Mutations in a minibinder against a bacterial LptE family protein

The starting design is a helical minibinder of 73 residues that rests its first and third helices against a bacterial LptE family protein, at a site made largely of loops.

Target sequence: MPNFFNKITVIFSMAFLSSCGFYSFTGASISPDVKTVAVQYFPNRAATIQPTLSQVFTERLKDYFLEQTNLSLEADVGDLNFSGEIIKYEIKPIAIQANEQAAQNRLTIAVKVKFENTKDENKNFEQKFSRYMDYDSSQSLAEVEDNLIEQITNELAEDIFNKAVVNW

Starting binder: QSYKEFDKEQSKKMAALFEQGLEEVELSDEDRAYVLEKYEKAKSGELNGGNMEEVNKEYVKVYKLLKERAAAQ

Modelled complex:
């Protein structure tokens, strides 16, 4: 009966290979049928406006997918679709010193993201993503804001990417 | 929310920012005319007659101009 066991082992191994058919160079789990991504403009709906934030975040999310996948961008509708809005841009003092001055300040950015996978609706979500960075109170926001926005929007893009195509 | 209601709120916030820039930032005659034009359109909501992303690009241009001139004075 060794040939019968060998056939069962081969069939079972082929089933494992079929389940590993999702291609990934970056740890992403993207179906071969998915070729395109569309990222809509994310309007700023936060109480505090930062005029550049919508443009910076929207472009960073687009760029993150281009850097991390073989997907092509579509303007309106793709196989993967992102939409939503910026919901928070907030600065709060952290670690108050004895003279009532903060030792650090915290910039928090949050976005609400709607994701649709036209090839697998089980992957769809609508979720809030939030990241922050702390900066020394001796630095003014004007000095550090652009760099903080760049870093926070990169972290948000990574979190959104991981939710959409990695952590299924 | 309707398109007009959203544009009105964002336009009011941007108009306030541009008004502050017109009051506080030293501008050439050309730059002042440009910022004033955009301020009036933001205040009235007329700047938002088209695509929201393109309108935001216009807001960003005015903001960056004001930021540059403020840093130079």
């Amino acid at each position: 009966m060794p040939n019968f066991f060998n056939k069962i082992t081969v069939i079972f191994s082929m089933a494992f290979l079929s389940s590993c058919g999702f291609y990934s160079f970056t740890g992403a789990s993207i179906s071969p049928d998915v070729k395109t991504v569309a990222v809509q403009y994310f309007p700023n709906r936060a109480a505090t406006i930062q005029p550049t934030l919508s443009q910076v975040f929207t472009e960073r999310l687009k760029d993150y997918f281009l850097e991390q996948t073989n997907l092509s961008l579509e303007a309106d509708v793709g196989d993967l679709n992102f939409s939503g809005e910026i919901i928070k841009y907030e600065i709060k003092p952290i670690a108050i010193q004895a003279n009532e001055q903060a030792a650090q300040n915290r910039l928090t950015i949050a976005v609400k993201v709607k994701f649709e996978n036209t090839k697998d609706e089980n992957k769809n979500f609508e979720q809030k993503f939030s990241r922050y960075m702390d900066y020394d109170s001796s630095q003014s926001l004007a000095e550090v804001e652009d760099n903080l926005i760049e870093q926070i929007t990169n972290e948000l893009a990574e979190d959104i990417f991981n939710k959409a195509v990695v952590n299924w | 929310q309707s398109y007009k209601e959203f544009d009105k709120e964002q336009s009011k916030k941007m108009a306030a920012l541009f008004e502050q820039g017109l009051e506080e930032v030293e501008l050439s005659d050309e730059d002042r005319a440009y910022v004033l034009e955009k301020y009036e359109k933001a205040k009235s909501g007329e700047l938002n007659g088209g695509n929201m992303e393109e309108v935001n690009k216009e807001y960003v241009k005015v903001y960056k101009l004001l930021k540059e001139r403020a840093a130079a004075q």

On binder helix 1, Phe6 lies against target Arg45, while Lys13, Met14 and Leu17 between them cover target Ile49 and Pro51. On helix 3, Met52, Glu53 and Asn56 gather around target Tyr41, Val60 and Tyr63 meet target Thr52, and Lys67 forms a salt bridge with target Asp146. All structures and effects described here come from computational predictions of the interface, not from measurements. Each design is compared with the baseline, the best design up to that point.

What does Y3D do near the start of helix 1? It is expected to enhance affinity, and it joins the baseline. Binder Tyr3 has no steady target contact, whereas the aspartate just grazes target Arg45. So light a contact explains little, though attraction between the opposite charges may help.

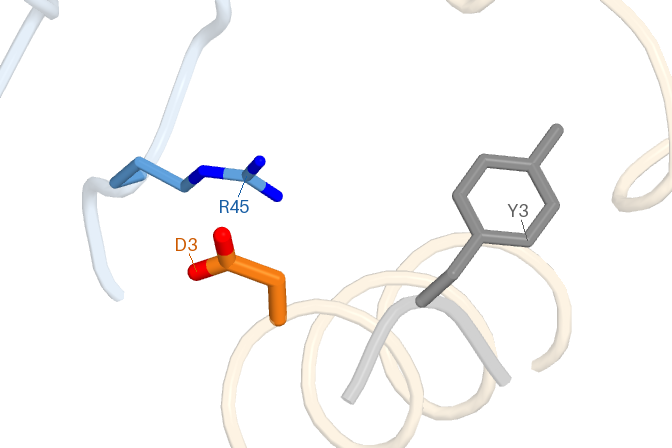
Y3D near target Arg45, with the old binder laid onto the new pose, the old side chain in gray, the new in orange and the target in blue. Only one of the repeated predictions is pictured each time, with dashes for its possible hydrogen bonds; a bond that most other predictions lack is treated as absent in the text.

How does V60E fare on helix 3? Predicted affinity falls sharply, so valine stays. Both side chains touch target Thr52, but glutamate probably pays a price for shedding water there. Binder Lys57 gains a contact with target Gln55, while binder Leu17 and Met52 lose their hold on the target.

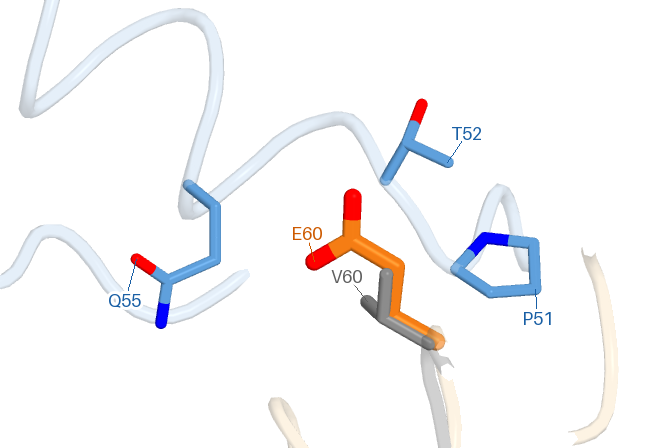
V60E with target Pro51, Thr52 and Gln55.

What follows from M52I? The mutation is expected to enhance affinity and is carried forward. Isoleucine sits against target Tyr41 and Pro43 just as methionine does. Its branched, less flexible side chain may fit these two rings with less loss of freedom.

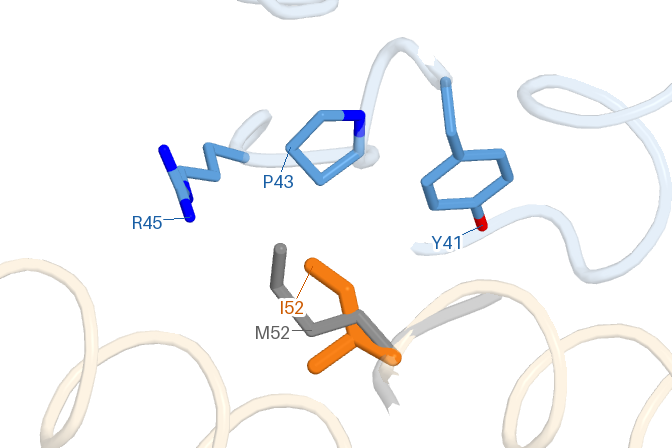
M52I with target Tyr41, Pro43 and Arg45.

How does V60M compare with the baseline? It is expected to reduce affinity and is dropped. Methionine keeps valine's contact with target Thr52 and also reaches target Gln55. The extra reach brings no net benefit, which suggests that a compact side chain suits this spot.

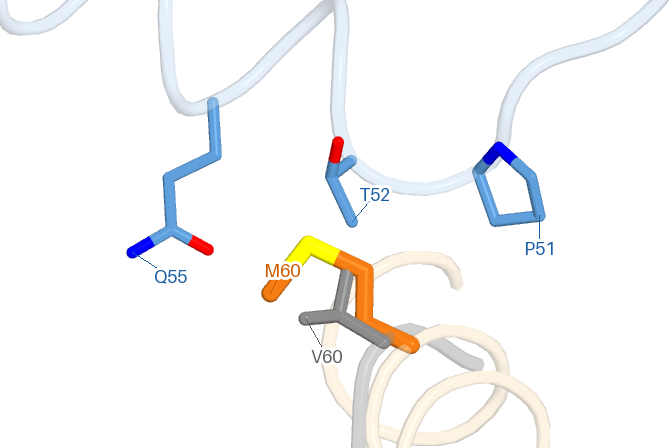
V60M beside target Pro51, Thr52 and Gln55.

What happens when Q10L and I52F come together? A large reduction in affinity is predicted, and neither is kept. Binder Gln10 hydrogen bonds to the backbone of target Ala46, which leucine's side chain cannot do; it leans on target Ile49 instead. The bulkier binder Phe52 still meets target Tyr41 and Pro43. Elsewhere, binder Phe6 gains a contact, but Met14, Leu17 and Asn56 each lose one. Either mutation could be responsible.

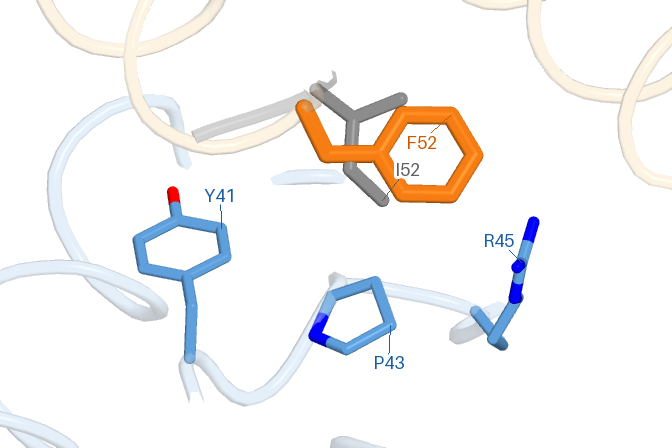
I52F with target Tyr41, Pro43 and Arg45.

What is the effect of L65E? It is expected to reduce affinity greatly, leaving the baseline unchanged. Binder Leu65 makes no steady target contact, yet the mutant cannot be placed on the target with confidence. The contacts do not explain this; perhaps the leucine supports the binder's own fold.

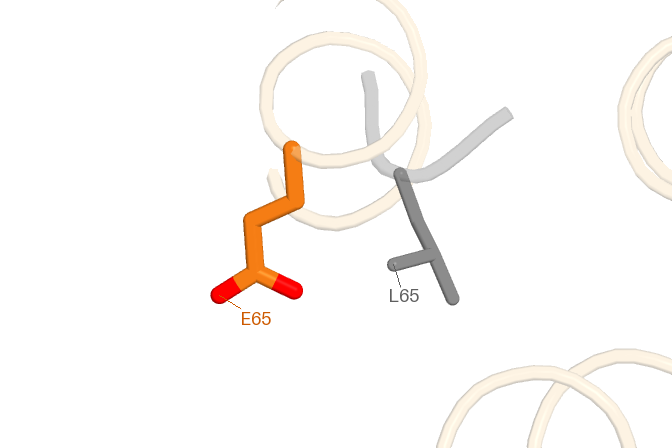
L65E, with no target residue close enough to be drawn.

What does K67F do toward the end of helix 3? Expected affinity drops steeply, and lysine is retained. Phenylalanine exchanges the salt bridge to target Asp146 for a nonpolar contact with target Ala142, apparently a poor substitute. Binder Asn56 also loses its hydrogen bond to the backbone of target Pro51.

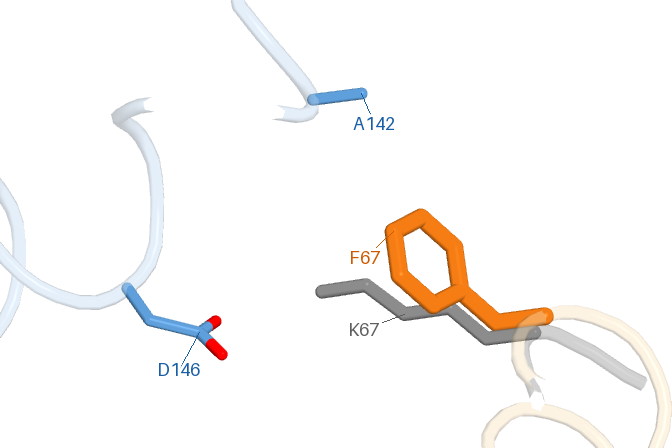
K67F with target Ala142 and Asp146.

How does the binder respond to K13L? This design is expected to have much lower affinity and is set aside. Lysine lies along target Ile49 and hydrogen bonds to the backbone of target Ala47. Leucine preserves only the first interaction, suggesting that the polar tip matters. Binder Leu17 and Asn56 also lose their links to target Pro51.

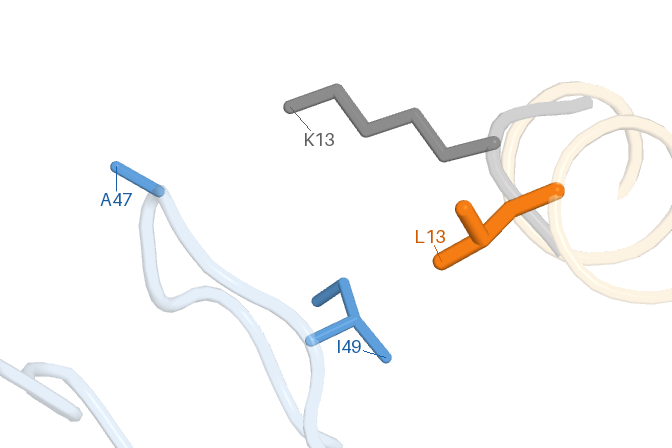
K13L with target Ala47 and Ile49.

What comes of L17Q? The prediction is a large loss of affinity, so leucine remains. Glutamine gives up the contact with target Pro51 and hydrogen bonds to the backbone of target Ile49. That bond, which must compete with water, seems to be worth less than nonpolar cover for the proline ring.

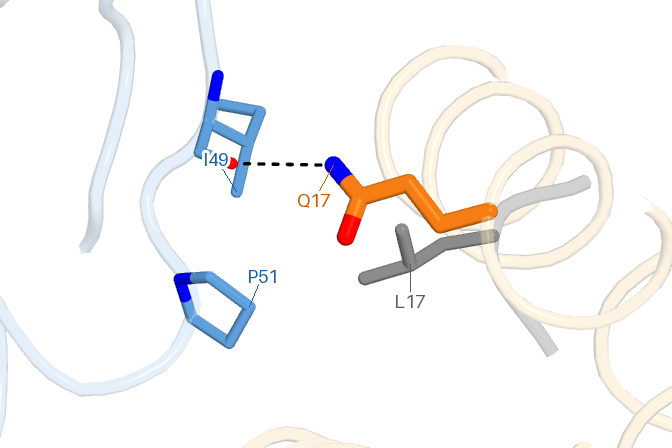
L17Q with target Ile49 and Pro51.

How do E53W and V60S perform as a pair? They are expected to reduce affinity substantially, and both are discarded. Tryptophan keeps the contact with target Tyr41, removes a negative charge near target Glu59, and spreads over target Gln55, Thr58 and Glu59. Serine trades valine's contact with target Thr52 for a hydrogen bond to the backbone of target Pro51. Binder Tyr63 and Lys67 gain contacts, but target Arg45 loses both binder Phe6 and the salt bridge that binder Asp3 makes in this baseline. Binder Asn56 also stops resting on target Tyr41. The two mutations' effects cannot be separated.

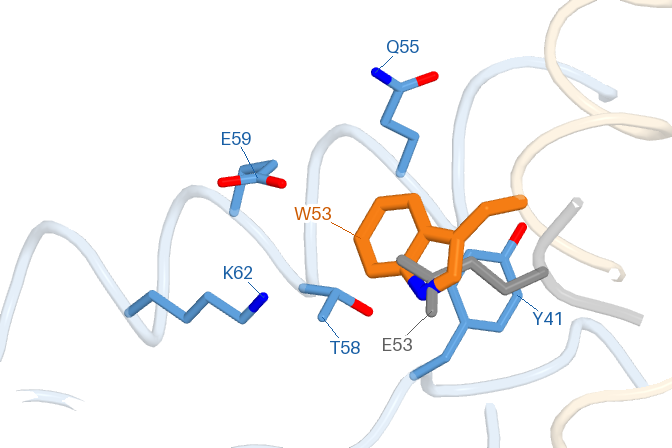
E53W with target Tyr41, Gln55, Thr58, Glu59 and Lys62.

What about D7E combined with K67Y? Affinity is predicted to be far lower, and the baseline stands. Binder Asp7 and Lys67 form salt bridges with target Arg45 and Asp146, respectively. Glutamate retains its charge on a longer arm, while tyrosine is neutral. No reliable arrangement of the complex emerges, so the new contacts and each mutation's share are unknown.

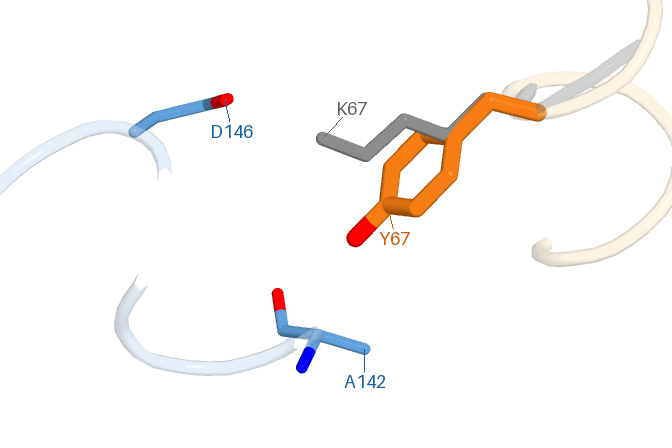
K67Y near target Ala142 and Asp146, with the variant laid onto the earlier design's pose.

What do K4E and F6I do together? They are expected to enhance affinity, and both enter the baseline. Binder position 4 has no steady target contact before or after, and isoleucine takes over phenylalanine's place against target Arg45. A better fit or a more negative helix near that arginine might help, but the contacts do not settle which mutation matters.

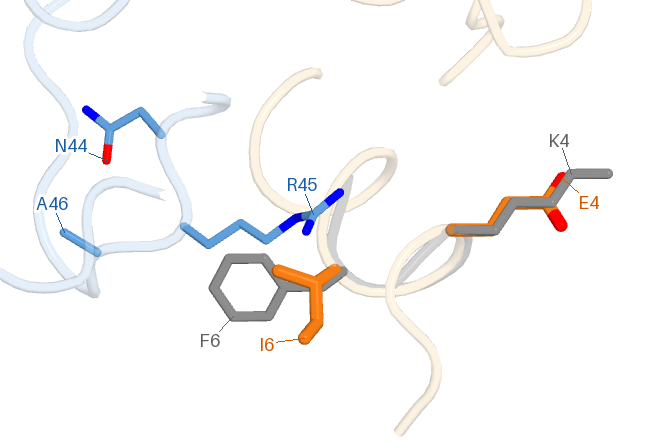
F6I and K4E with target Asn44, Arg45 and Ala46.

Where does D3W lead? It is expected to reduce affinity sharply and is not adopted. Binder Asp3 forms a salt bridge with target Arg45, despite the like charge of target Glu85 nearby. Tryptophan touches target Pro43 instead. The salt bridge from binder Asp7 also disappears, as do the hydrogen bonds from binder Gln10 to the backbone of target Asn44 and Ala46, suggesting a wider disturbance of this polar network.

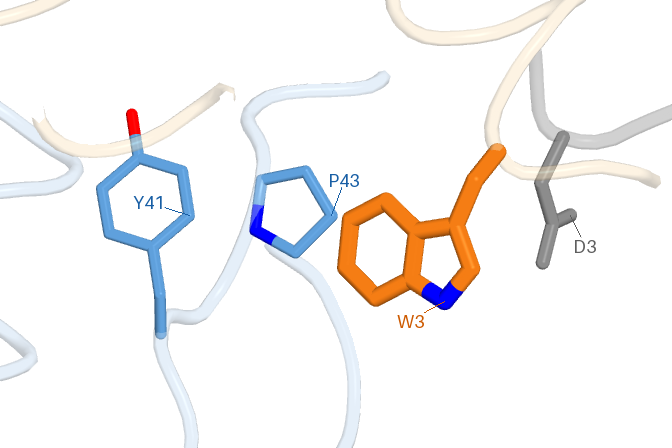
D3W with target Tyr41 and Pro43, the old binder laid onto the new pose.

How does M14L turn out? Predicted affinity declines, so methionine stays. Both side chains contact target Ile49 and Pro51, leaving no obvious explanation. The longer, unbranched methionine may follow that surface more closely.

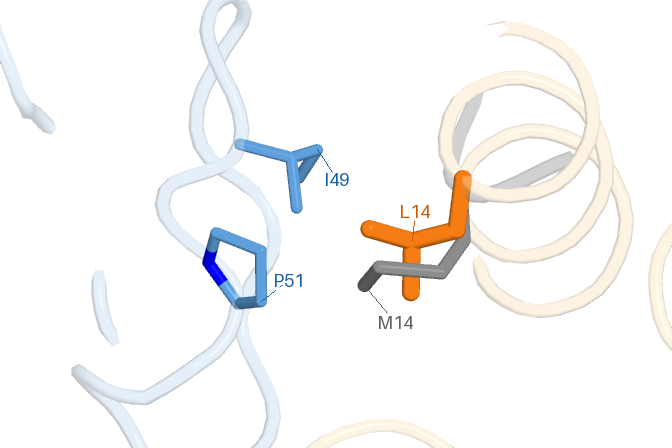
M14L with target Ile49 and Pro51.

What does the charge reversal E53K bring? A reduction in affinity is expected, and glutamate is kept. Lysine still lies against target Tyr41, but its positive charge comes close to target Lys62, a plausible source of repulsion.

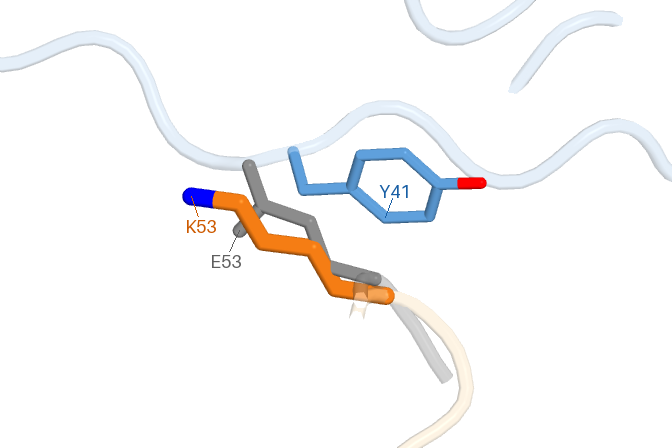
E53K beside target Tyr41.

What happens when D3Y restores the starting residue? The reversion is expected to reduce affinity greatly, so aspartate remains. Tyrosine touches target Arg45 but cannot form the salt bridge, and binder Leu17 loses contact with target Pro51. Together with D3W, this suggests that charge counts for more than aromatic surface here.

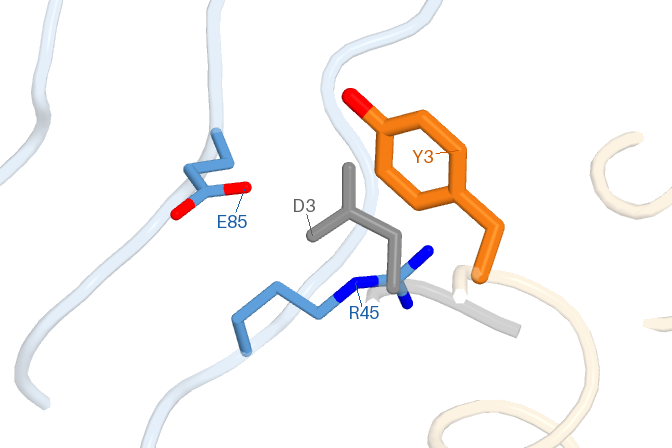
D3Y with target Arg45 and Glu85.

How does L17W affect the design? It is expected to reduce affinity and is not retained. Tryptophan, like leucine, rests on target Pro51. Binder Tyr63 gains a hydrogen bond to target Asp146, while binder Glu53 approaches the like charge of target Glu59. The large ring may shift the binder into a less favorable seat.

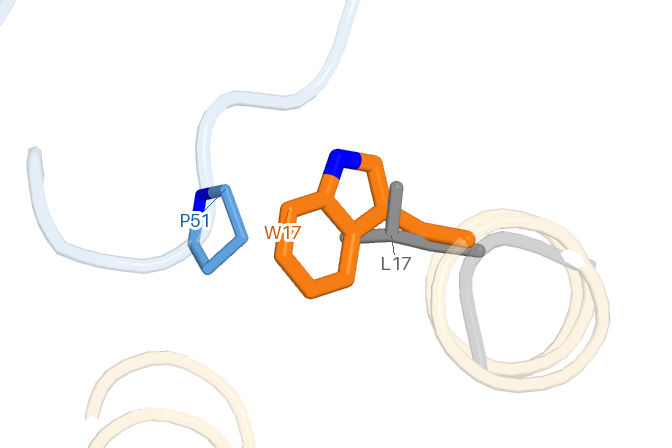
L17W beside target Pro51.

The best design overall carries Y3D, K4E, F6I and M52I. It is expected to have much higher affinity than the starting design, and its interface is predicted with confidence.

Final binder: QSDEEIDKEQSKKMAALFEQGLEEVELSDEDRAYVLEKYEKAKSGELNGGNIEEVNKEYVKVYKLLKERAAAQ

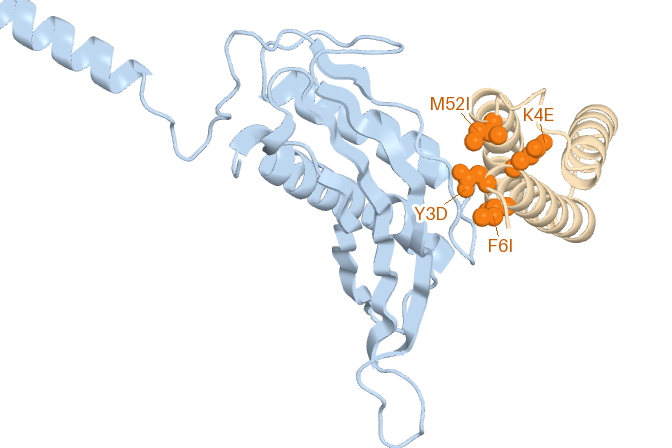
The whole final complex, with the target in pale blue, the binder in pale orange and the side chains that differ from the start as orange spheres.

Against this target, the predictions favor a largely nonpolar center with a charged anchor at each end. Target Arg45 calls for acidic partners, supplied by binder Asp3 and Asp7 with Ile6 alongside, and target Asp146 calls for a positive one, binder Lys67. Between them, binder Met14 and Leu17 cover the target's Ile49 and Pro51 patch, Ile52 meets target Tyr41 and Pro43, and the compact Val60 joins Tyr63 at target Thr52. Binder Gln10, Lys13 and Asn56 provide polar tips that hydrogen bond to the target loop's backbone.

The predictions argue against replacing the charged anchors with aromatic rings, putting polar or bulkier side chains at binder positions 17 and 60, substituting leucine at 13 or 14, or placing a positive charge at 53. They also favor keeping binder Leu65, although it makes no steady contact with the target.